# Mutating an antibody Fv against a Neisseriaceae phage associated protein

The starting design is an antibody Fv, a paired VH and VL, set against a phage associated protein from Neisseriaceae, or possibly one domain of it. Every structure and binding effect here is a prediction model's presumably reasonable guess, and none has been measured.

Target sequence: MAKQAIAIKHEIEDESTGAVAAYHVIEYVSIDYKYGSATATLNGYVSKKTYEAGRNPLCSHSVTVNALPEDGEVSRAWLYGKAVEQENGQSVFSGAELVEA

Starting design: VH: DVQLQESGPSLVKPSQTLSLTCSVTGDSVSKKFWSWIRKFPGNRLEYMGYVFYAEFIFYNPSLKSRISITRDTSKNQYYLDLNSVTTEDTATYYCANFLLEYWGQGTLVTVSA VL: DIVLTQSPATLSVTPGNSVSLSCRASQSINNALHWYQQKSHESPRLLIKYANQLASGIPSRFRGRGRGTRFRLSINSVETEDFGMYFCQQHFKLPRTFGGGTKLEIK

Modelled complex:
């Protein structure tokens, strides 16, 4: 079976609480077809287990990609790759590990 | 801990292809972006590019179509191929993670007739 | 490409004194400027990320500052182990580029 990215594994401390989110899931996407960009909102969970149990996220972070894919749909798997590929320090996920399933 | 190690020939003749391997331990080639960098005599550093899956690849335009970076996730390795080398490609080659936090030891490749 | 210009090319210092190295970018790179040390026959070692964040395991005598186009690396009370090459590197726009380096040598 072909594996696809389903989350980002990355530890981010929530500044207001000091709690650490380690499992980040894209739960909202907005697409600007006119200007060719997409913004993904990743909700951060304590762990994969807490996400799968339906617990609340600790935090959320947005990543904007100033391009759309050449040959298809804006998928979450594509957006996960773009989120960790980000230059310029605007993505907290730059260089992070993808979780595949 | 993350460790990277370059391997390959130390001498390559002009017009041949320079081929190097980066072996990664303590981290996953399949789940992250990985980089190649080179340092010329005279201390000039050049970022060569990075690789991940599918279209998530970058090659420095200075290398045009001569560069290819590929990976073998079953071996936890990734590779550099640089075609049609000249003596100006003589450099120490490094592999590194995406954010350039962890570097291999470097391997000197000399291009000479 | 974004050009990073480091100055001076060489800095001679007596151990115990403090130094400051400059890196200037050809356009704004916000805070996406990182500093590396490279000693003879060693790999580059990350010192400072995002202009002012000390990398893990790096002594607090190293300090980075700057934003936009002008950046500095300071070393308070230089130790003998600090001699070597120092490079700045931008992670703002592809291709990533490095400065030409500053050699820190014993006076």
């Amino acid at each position: 079976m072909a594996k696809q990215a389903i989350a980002i594994k990355h530890e981010i401390e929530d500044e207001s609480t000091g709690a650490v989110a380690a499992y980040h899931v894209i739960e909202y996407v907005s697409i600007d077809y006119k200007y060719g960009s997409a913004t993904a909102t990743l909700n951060g969970y304590v762990s994969k287990k807490t996400y799968e149990a339906g617990r609340n996220p600790l935090c959320s972070h947005s990543v904007t990609v100033n391009a759309l894919p050449e040959d298809g749909e804006v998928s979450r798997a594509w957006l996960y790759g773009k989120a960790v590929e980000q230059e310029n320090g605007q993505s907290v996920f730059s260089g992070a590990e993808l979780v595949e399933a | 801990d993350v460790q990277l190690q370059e391997s390959g020939p130390s001498l390559v003749k002009p017009s041949q292809t320079l081929s190097l391997t980066c072996s990664v331990t303590g981290d996953s080639v399949s789940k992250k972006f990985w980089s190649w960098i080179r340092k010329f005599p005279g201390n000039r550093l050049e970022y060569m590019g990075y690789v991940f899956y599918a279209e998530f690849i970058f090659y420095n335009p200075s290398l045009k179509s001569r560069i290819s970076i590929t990976r073998d996730t079953s071996k936890n390795q990734y590779y550099l191929d640089l075609n049609s080398v000249t003596t100006e490609d003589t450099a120490t080659y490094y592999c590194a993670n995406f954010l350039l936090e962890y570097w291999g030891q470097g391997t000197l490749v000399t291009v000479s007739a | 490409d974004i050009v990073l210009t480091q100055s001076p090319a060489t800095l001679s210092v007596t151990p115990g004194n403090s130094v400051s190295l400059s890196c200037r970018a050809s356009q704004s790179i916000n805070n996406a400027l990182h500093w590396y040390q490279q000693k003879s026959h060693e790999s580059p070692r990350l010192l400072i990320k995002y202009a002012n964040q000390l990398a893990s395991g790096i002594p607090s005598r190293f300090r980075g500052r700057g934003r936009g186009t002008r950046f500095r690396l300071s070393i308070n009370s230089v130790e003998t182990e600090d001699f070597g090459m120092y490079f700045c590197q931008q992670h703002f726009k592809l291709p990533r580029t490095f400065g030409g380096g500053t050699k820190l040598e014993i006076k």

Residues are numbered sequentially along each chain, not by an antibody scheme. VH lies across a target helix, with VH Phe56 against target Trp78, Gly81 and Lys82, VH Phe33 against target Val84 and Glu85, and VH Tyr50 hydrogen bonded to that glutamate. VH Lys31, Lys32 and Phe52 meet a target strand at Glu97 and Leu98. CDR-H3 and VL face the loop between helix and strand, where VL His91, Leu94 and Arg96 gather around target Glu87.

Each round mutates the best design so far, called the parent sequence.

Round 1. Following VH L99V, predicted binding to the target is sharply reduced. In the parent sequence, this CDR-H3 leucine rests against target Ser94 in the loop. Valine is shorter and branches next to the backbone, so it may fail to reach as far or may alter the shape of CDR-H3. The model cannot place the variant reliably, which leaves both ideas as inferences.

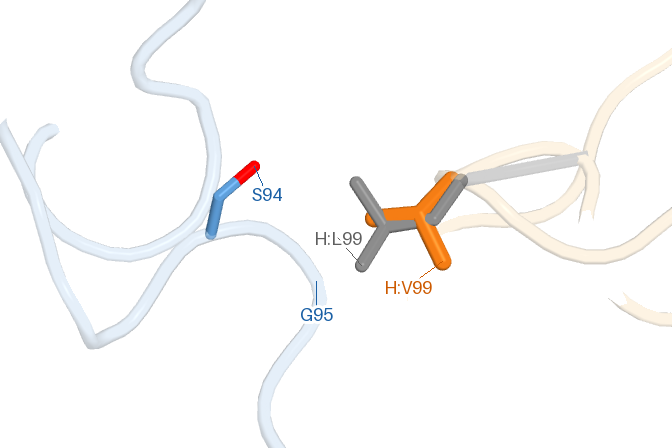
VH L99V beside target Ser94 and Gly95, with the old side chain in gray, the new one in orange and target residues in blue. Each close-up shows one of several predicted models, with close polar atoms joined by dashes; some don't hold up in repeat predictions, and the text doesn't count them.

Round 2. Computationally, the binder carrying VH K32I binds very unfavorably compared with the parent sequence. VH Lys32, in CDR-H1, lies against target Glu97. Isoleucine replaces a long, flexible, positive side chain with a branched hydrocarbon, plausibly a poorer neighbor for an acid. No dependable bound structure emerges to confirm this.

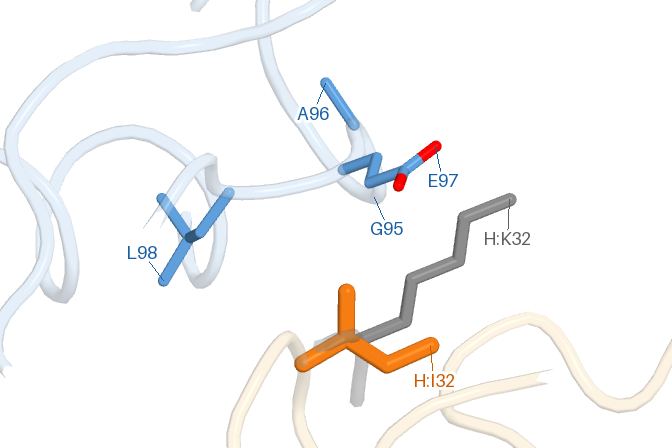
VH K32I near target Gly95, Ala96, Glu97 and Leu98.

Round 3. VH K31F + L99Y seems, in the model, to diminish affinity greatly. VH Lys31 forms a salt bridge with target Glu97, and its backbone hydrogen bonds to that of target Leu98. Phenylalanine cannot keep the charge pair, while tyrosine brings a bulky ring to the spot where VH Leu99 meets target Ser94. The variant's placement is uncertain, and either mutation could be responsible.

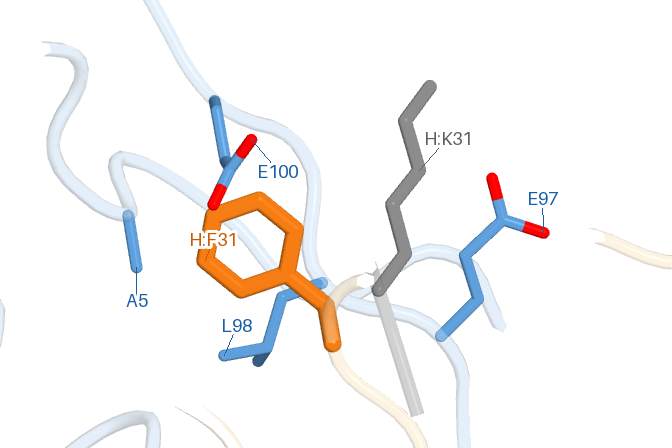
VH K31F near target Glu97, Leu98 and Glu100, with the variant laid onto the parent's pose.

Round 4. With VH F98L, predicted binding comes out much weaker than for the parent sequence. The CDR-H3 phenylalanine presses against target Glu85 and Gly95, spanning helix and loop. Leucine only grazes those residues and target Val84, and a new contact between VH Leu99 and target Gly95 does not compensate. The site appears to need the reach and broad face of a ring.

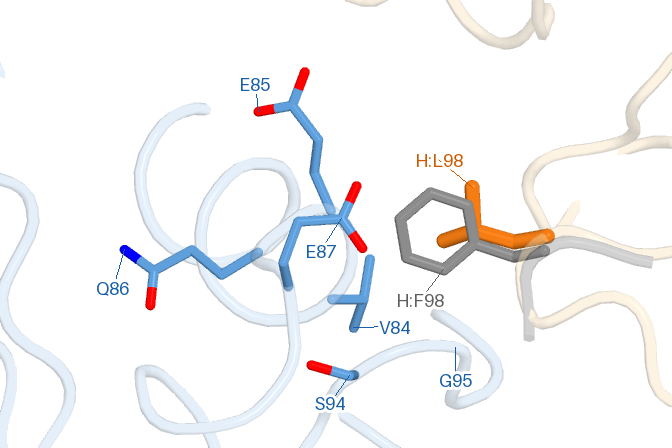
VH F98L among target Val84, Glu85, Glu87 and Gly95.

Round 5. The VH F98V variant has a far lower predicted affinity than the parent sequence. Valine offers even less surface than leucine for covering target Glu85 and Gly95, and this time the model finds no convincing way to dock the Fv. Together, the two substitutions suggest that being hydrophobic is not enough here. VH Phe98 stays.

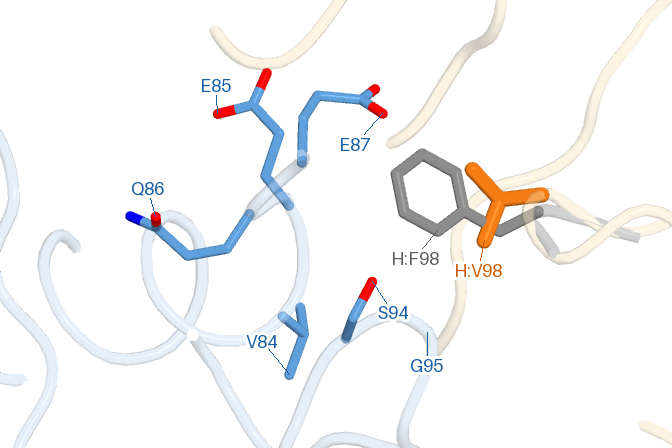
VH F98V near target Val84, Glu85, Glu87 and Gly95, with the variant laid onto the parent's pose.

Round 6. Following VL L94R, modelled binding is enhanced. The CDR-L3 leucine touches target Glu87 but offers nothing to its charge. Arginine keeps that contact and adds a salt bridge, joining VL Arg96 in pairing with the glutamate. This charge match probably explains the gain, and the variant becomes the parent sequence.

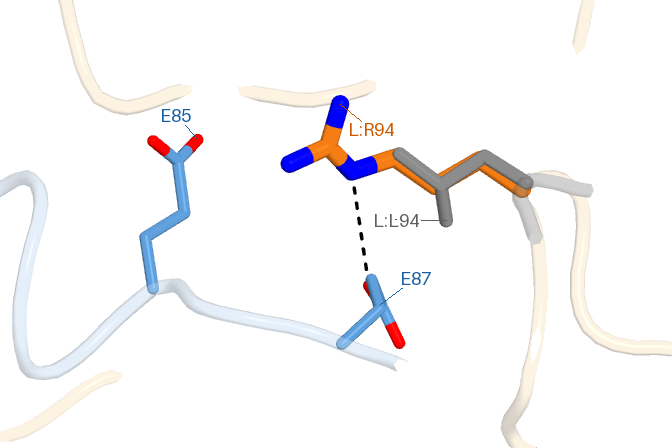
VL L94R beside target Glu85 and Glu87.

Round 7. Computationally, the binder carrying VH F56I fares far worse than the parent sequence. The CDR-H2 phenylalanine lies on the target helix across Trp78, Gly81 and Lys82. Because glycine has no side chain, it leaves a shallow patch that a flat ring can cover. Isoleucine presumably fits this patch less well, though its own position cannot be resolved with confidence.

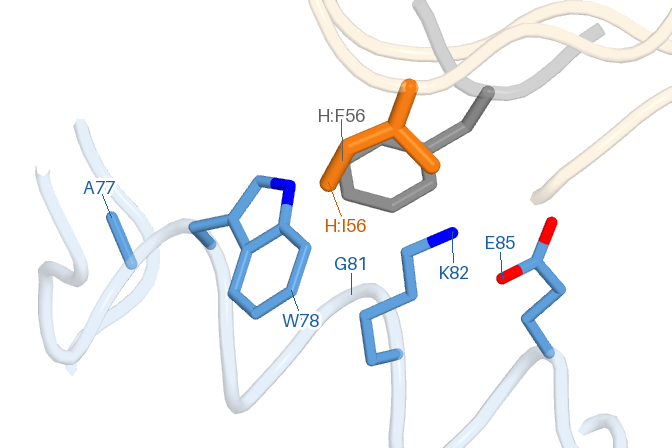
VH F56I by the target helix at Trp78, Gly81 and Lys82.

Round 8. VH S30V + F56I seems to diminish predicted affinity severely. VH Ser30 only brushes target Glu100, and the model gives no trustworthy arrangement for either new side chain. Losing the ring at VH 56 is already very costly alone, so all we learn about valine at VH 30 is that it does not rescue the design.

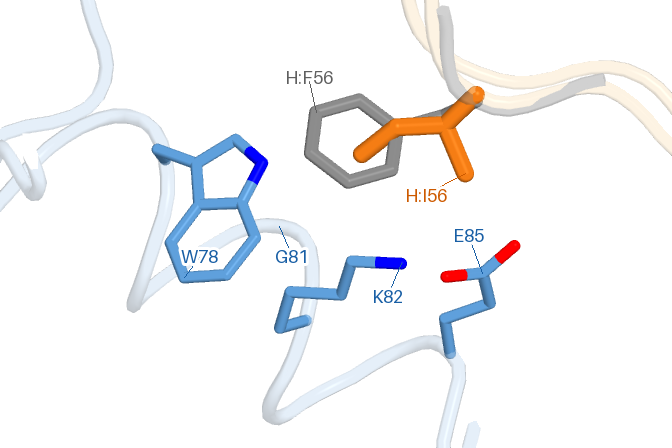
VH F56I near target Trp78, Gly81, Lys82 and Glu85, with the variant laid onto the parent's pose.

Round 9. With VH K32R + Y50R, computed binding comes out much weaker than for the parent sequence. The first mutation keeps a positive charge beside target Glu97 but changes its shape. The second removes the tyrosine that both leans on target Glu85 and hydrogen bonds to it. Arginines facing glutamates look attractive on paper, yet the Fv no longer settles into a clear position. Fit probably matters as well as charge, although the two effects cannot be separated.

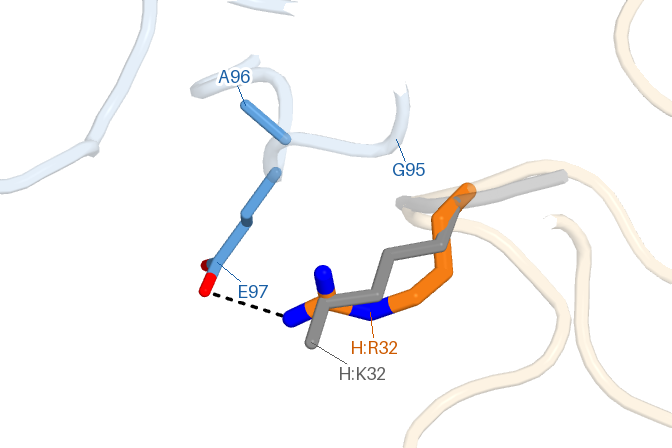
VH K32R near target Gly95, Ala96 and Glu97.

Round 10. The VL H91S variant has a higher predicted affinity than the parent sequence. In the current parent, VL His91 makes a backbone hydrogen bond with target Asn88. Serine instead sits against target Glu87 and hydrogen bonds to its backbone. VL Tyr50 also gains a bond to that backbone and VH Phe98 now reaches the same glutamate, while VL Phe92 loses touch with target Asn88. The smaller side chain may let the loop nestle in more closely, and the mutation is carried forward.

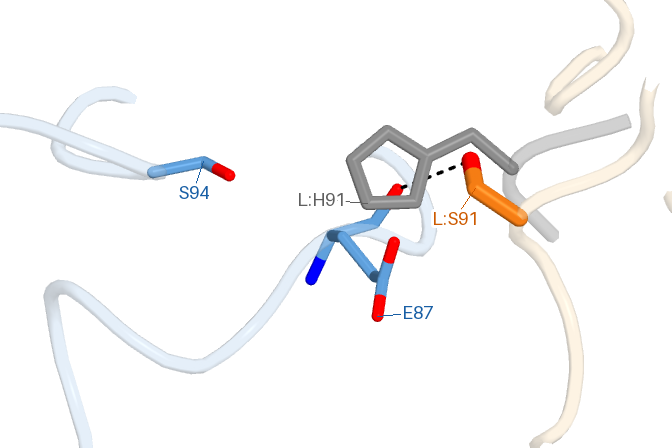
VL H91S with target Glu87 and Ser94.

Round 11. Following VH Y50G + F56Q, predicted binding is heavily reduced. Glycine removes the ring and hydroxyl that engage target Glu85, and glutamine puts a flexible polar group where phenylalanine covers target Trp78, Gly81 and Lys82. The model cannot seat this variant securely. A weaker hold on the helix is a reasonable inference, but each mutation's share is unknown.

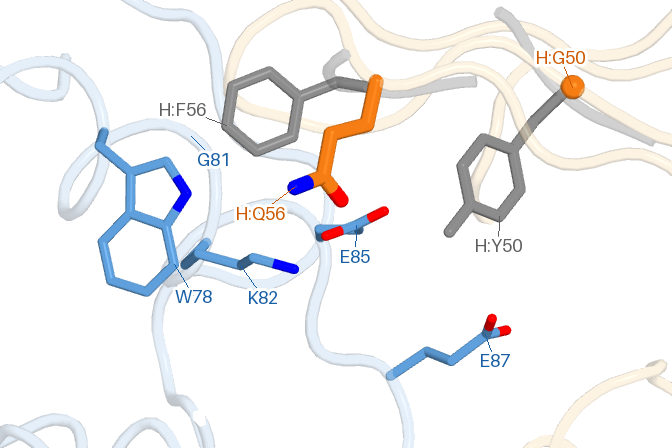
VH Y50G + F56Q near target Trp78, Gly81, Lys82 and Glu85, with the variant laid onto the parent's pose.

Round 12. Computationally, the binder carrying VH Y53G + VL S91T binds favorably compared with the parent sequence. VH Tyr53, by now resting on target Leu98, gives way to a glycine with no lasting target contact. Threonine at VL 91 keeps serine's contact and backbone hydrogen bond with target Glu87, adding a methyl group. VH Asp27 also stops sitting close to target Glu97, which may relieve repulsion between the acids. Neither mutation can be credited alone, and both enter the parent sequence.

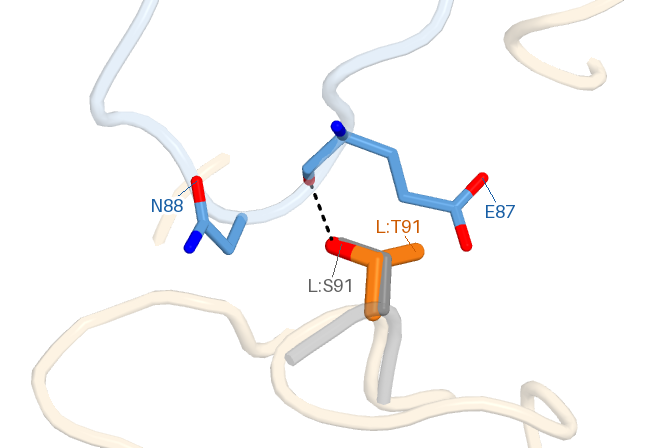
VL S91T beside target Glu87 and Asn88.

Round 13. VH F52L seems, by prediction, to diminish affinity substantially. The CDR-H2 phenylalanine sits against target Leu98, which leucine scarcely reaches. The salt bridge between VH Lys31 and target Glu97 also disappears, and VH Asp27 returns to that glutamate's vicinity. A new salt bridge from VL Arg94 to target Glu85 does not make up the loss. The ring may help position the neighboring CDR-H1 along the strand.

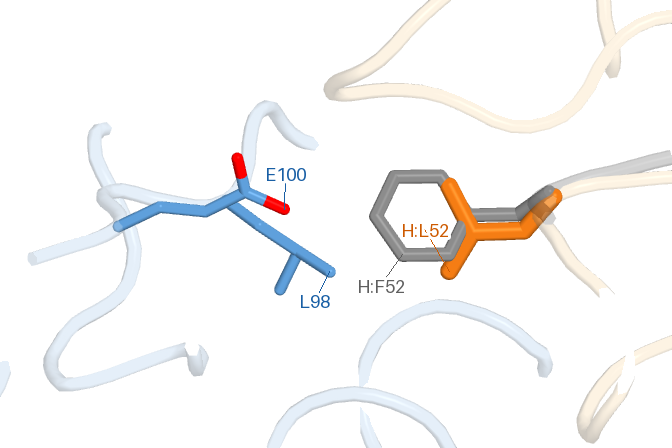
VH F52L beside target Leu98 and Glu100.

Round 14. With VH F52L + L99N, modelled binding comes out far weaker than for the parent sequence. Here VH Leu52 does keep contact with target Leu98, so lost packing cannot be the whole story at this position. Asparagine at VH 99 trades leucine's nonpolar contact for hydrogen bonds to target Ser94 and its backbone. VL Phe92 regains target Asn88 and VL Arg94 pairs with target Glu85, but VL Tyr50 loses its bond to the target Glu87 backbone. Both VH F52L variants bring VH Asp27 near target Glu97, a possible shared cause, and the asparagine's own effect remains unclear.

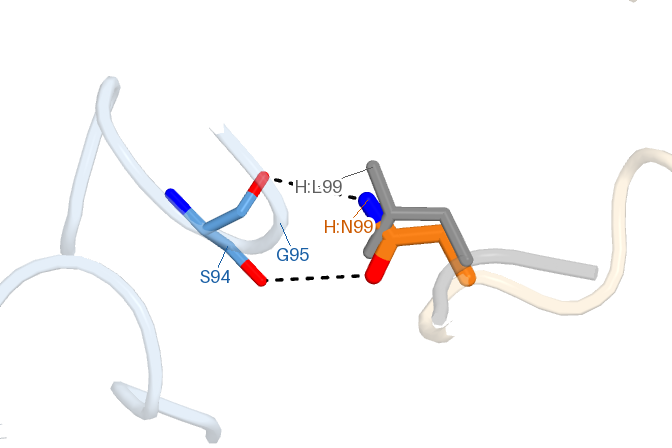
VH L99N beside target Ser94 and Gly95.

Round 15. The VH Y50L variant has a much lower predicted affinity than the parent sequence. Leucine lacks both the flat ring that lies against target Glu85 and the hydroxyl that bonds to it, and the model offers no reliable complex. This mutation isolates the position that rounds 9 and 11 alter in combination. All these results fit a need for tyrosine, without revealing whether ring or hydroxyl matters more.

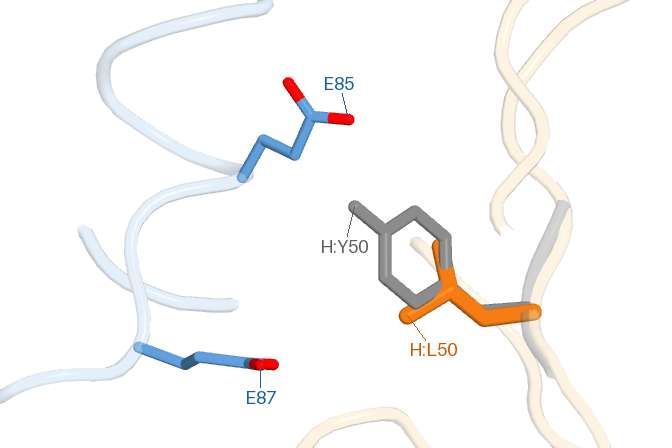
VH Y50L near target Glu85 and Glu87, with the variant laid onto the parent's pose.

The best design overall comes from round 12 and differs from the start by VH Y53G + VL H91T + VL L94R. It is predicted to bind far better than the starting design, with a confidently modelled interface.

Final design: VH: DVQLQESGPSLVKPSQTLSLTCSVTGDSVSKKFWSWIRKFPGNRLEYMGYVFGAEFIFYNPSLKSRISITRDTSKNQYYLDLNSVTTEDTATYYCANFLLEYWGQGTLVTVSA VL: DIVLTQSPATLSVTPGNSVSLSCRASQSINNALHWYQQKSHESPRLLIKYANQLASGIPSRFRGRGRGTRFRLSINSVETEDFGMYFCQQTFKRPRTFGGGTKLEIK

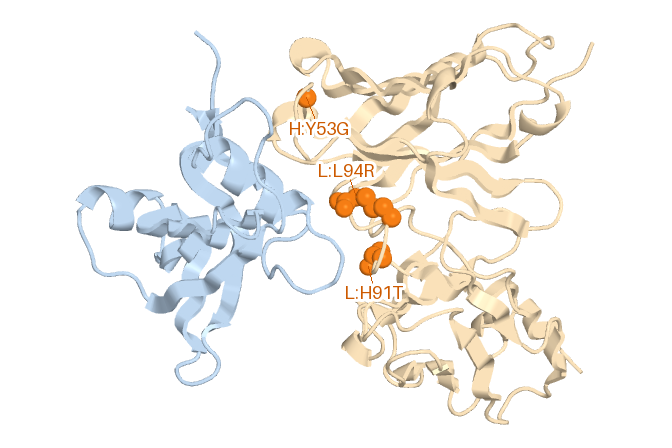
The whole final complex, with the target in pale blue, the binder in pale orange and side chains that differ from the start as orange spheres.

So what does this target want? Around its loop residue Glu87, the predictions favor positive charge from arginines at VL 94 and VL 96, plus a small hydroxyl side chain at VL 91 that can join VL Tyr50 in bonding to the loop's backbone. Along the helix they favor aromatics: VH Phe56 over target Gly81, VH Tyr50 at target Glu85, and VH Phe98 reaching from that glutamate to the loop. VH Phe33 also contacts the helix, though it is never varied.

At the strand, the predictions favor keeping VH Lys31 and Lys32 by target Glu97 and VH Phe52 on target Leu98, with VH Leu99 nearby against target Ser94. The ring at VH 53 appears dispensable, at least alongside VL Thr91. The clearest thing to avoid is swapping the aromatics at VH 50, 52, 56 or 98 for aliphatic side chains. The models also discourage putting hydrophobic residues in place of those lysines, shortening VH Leu99 to valine, or letting a binder acid drift toward target Glu97.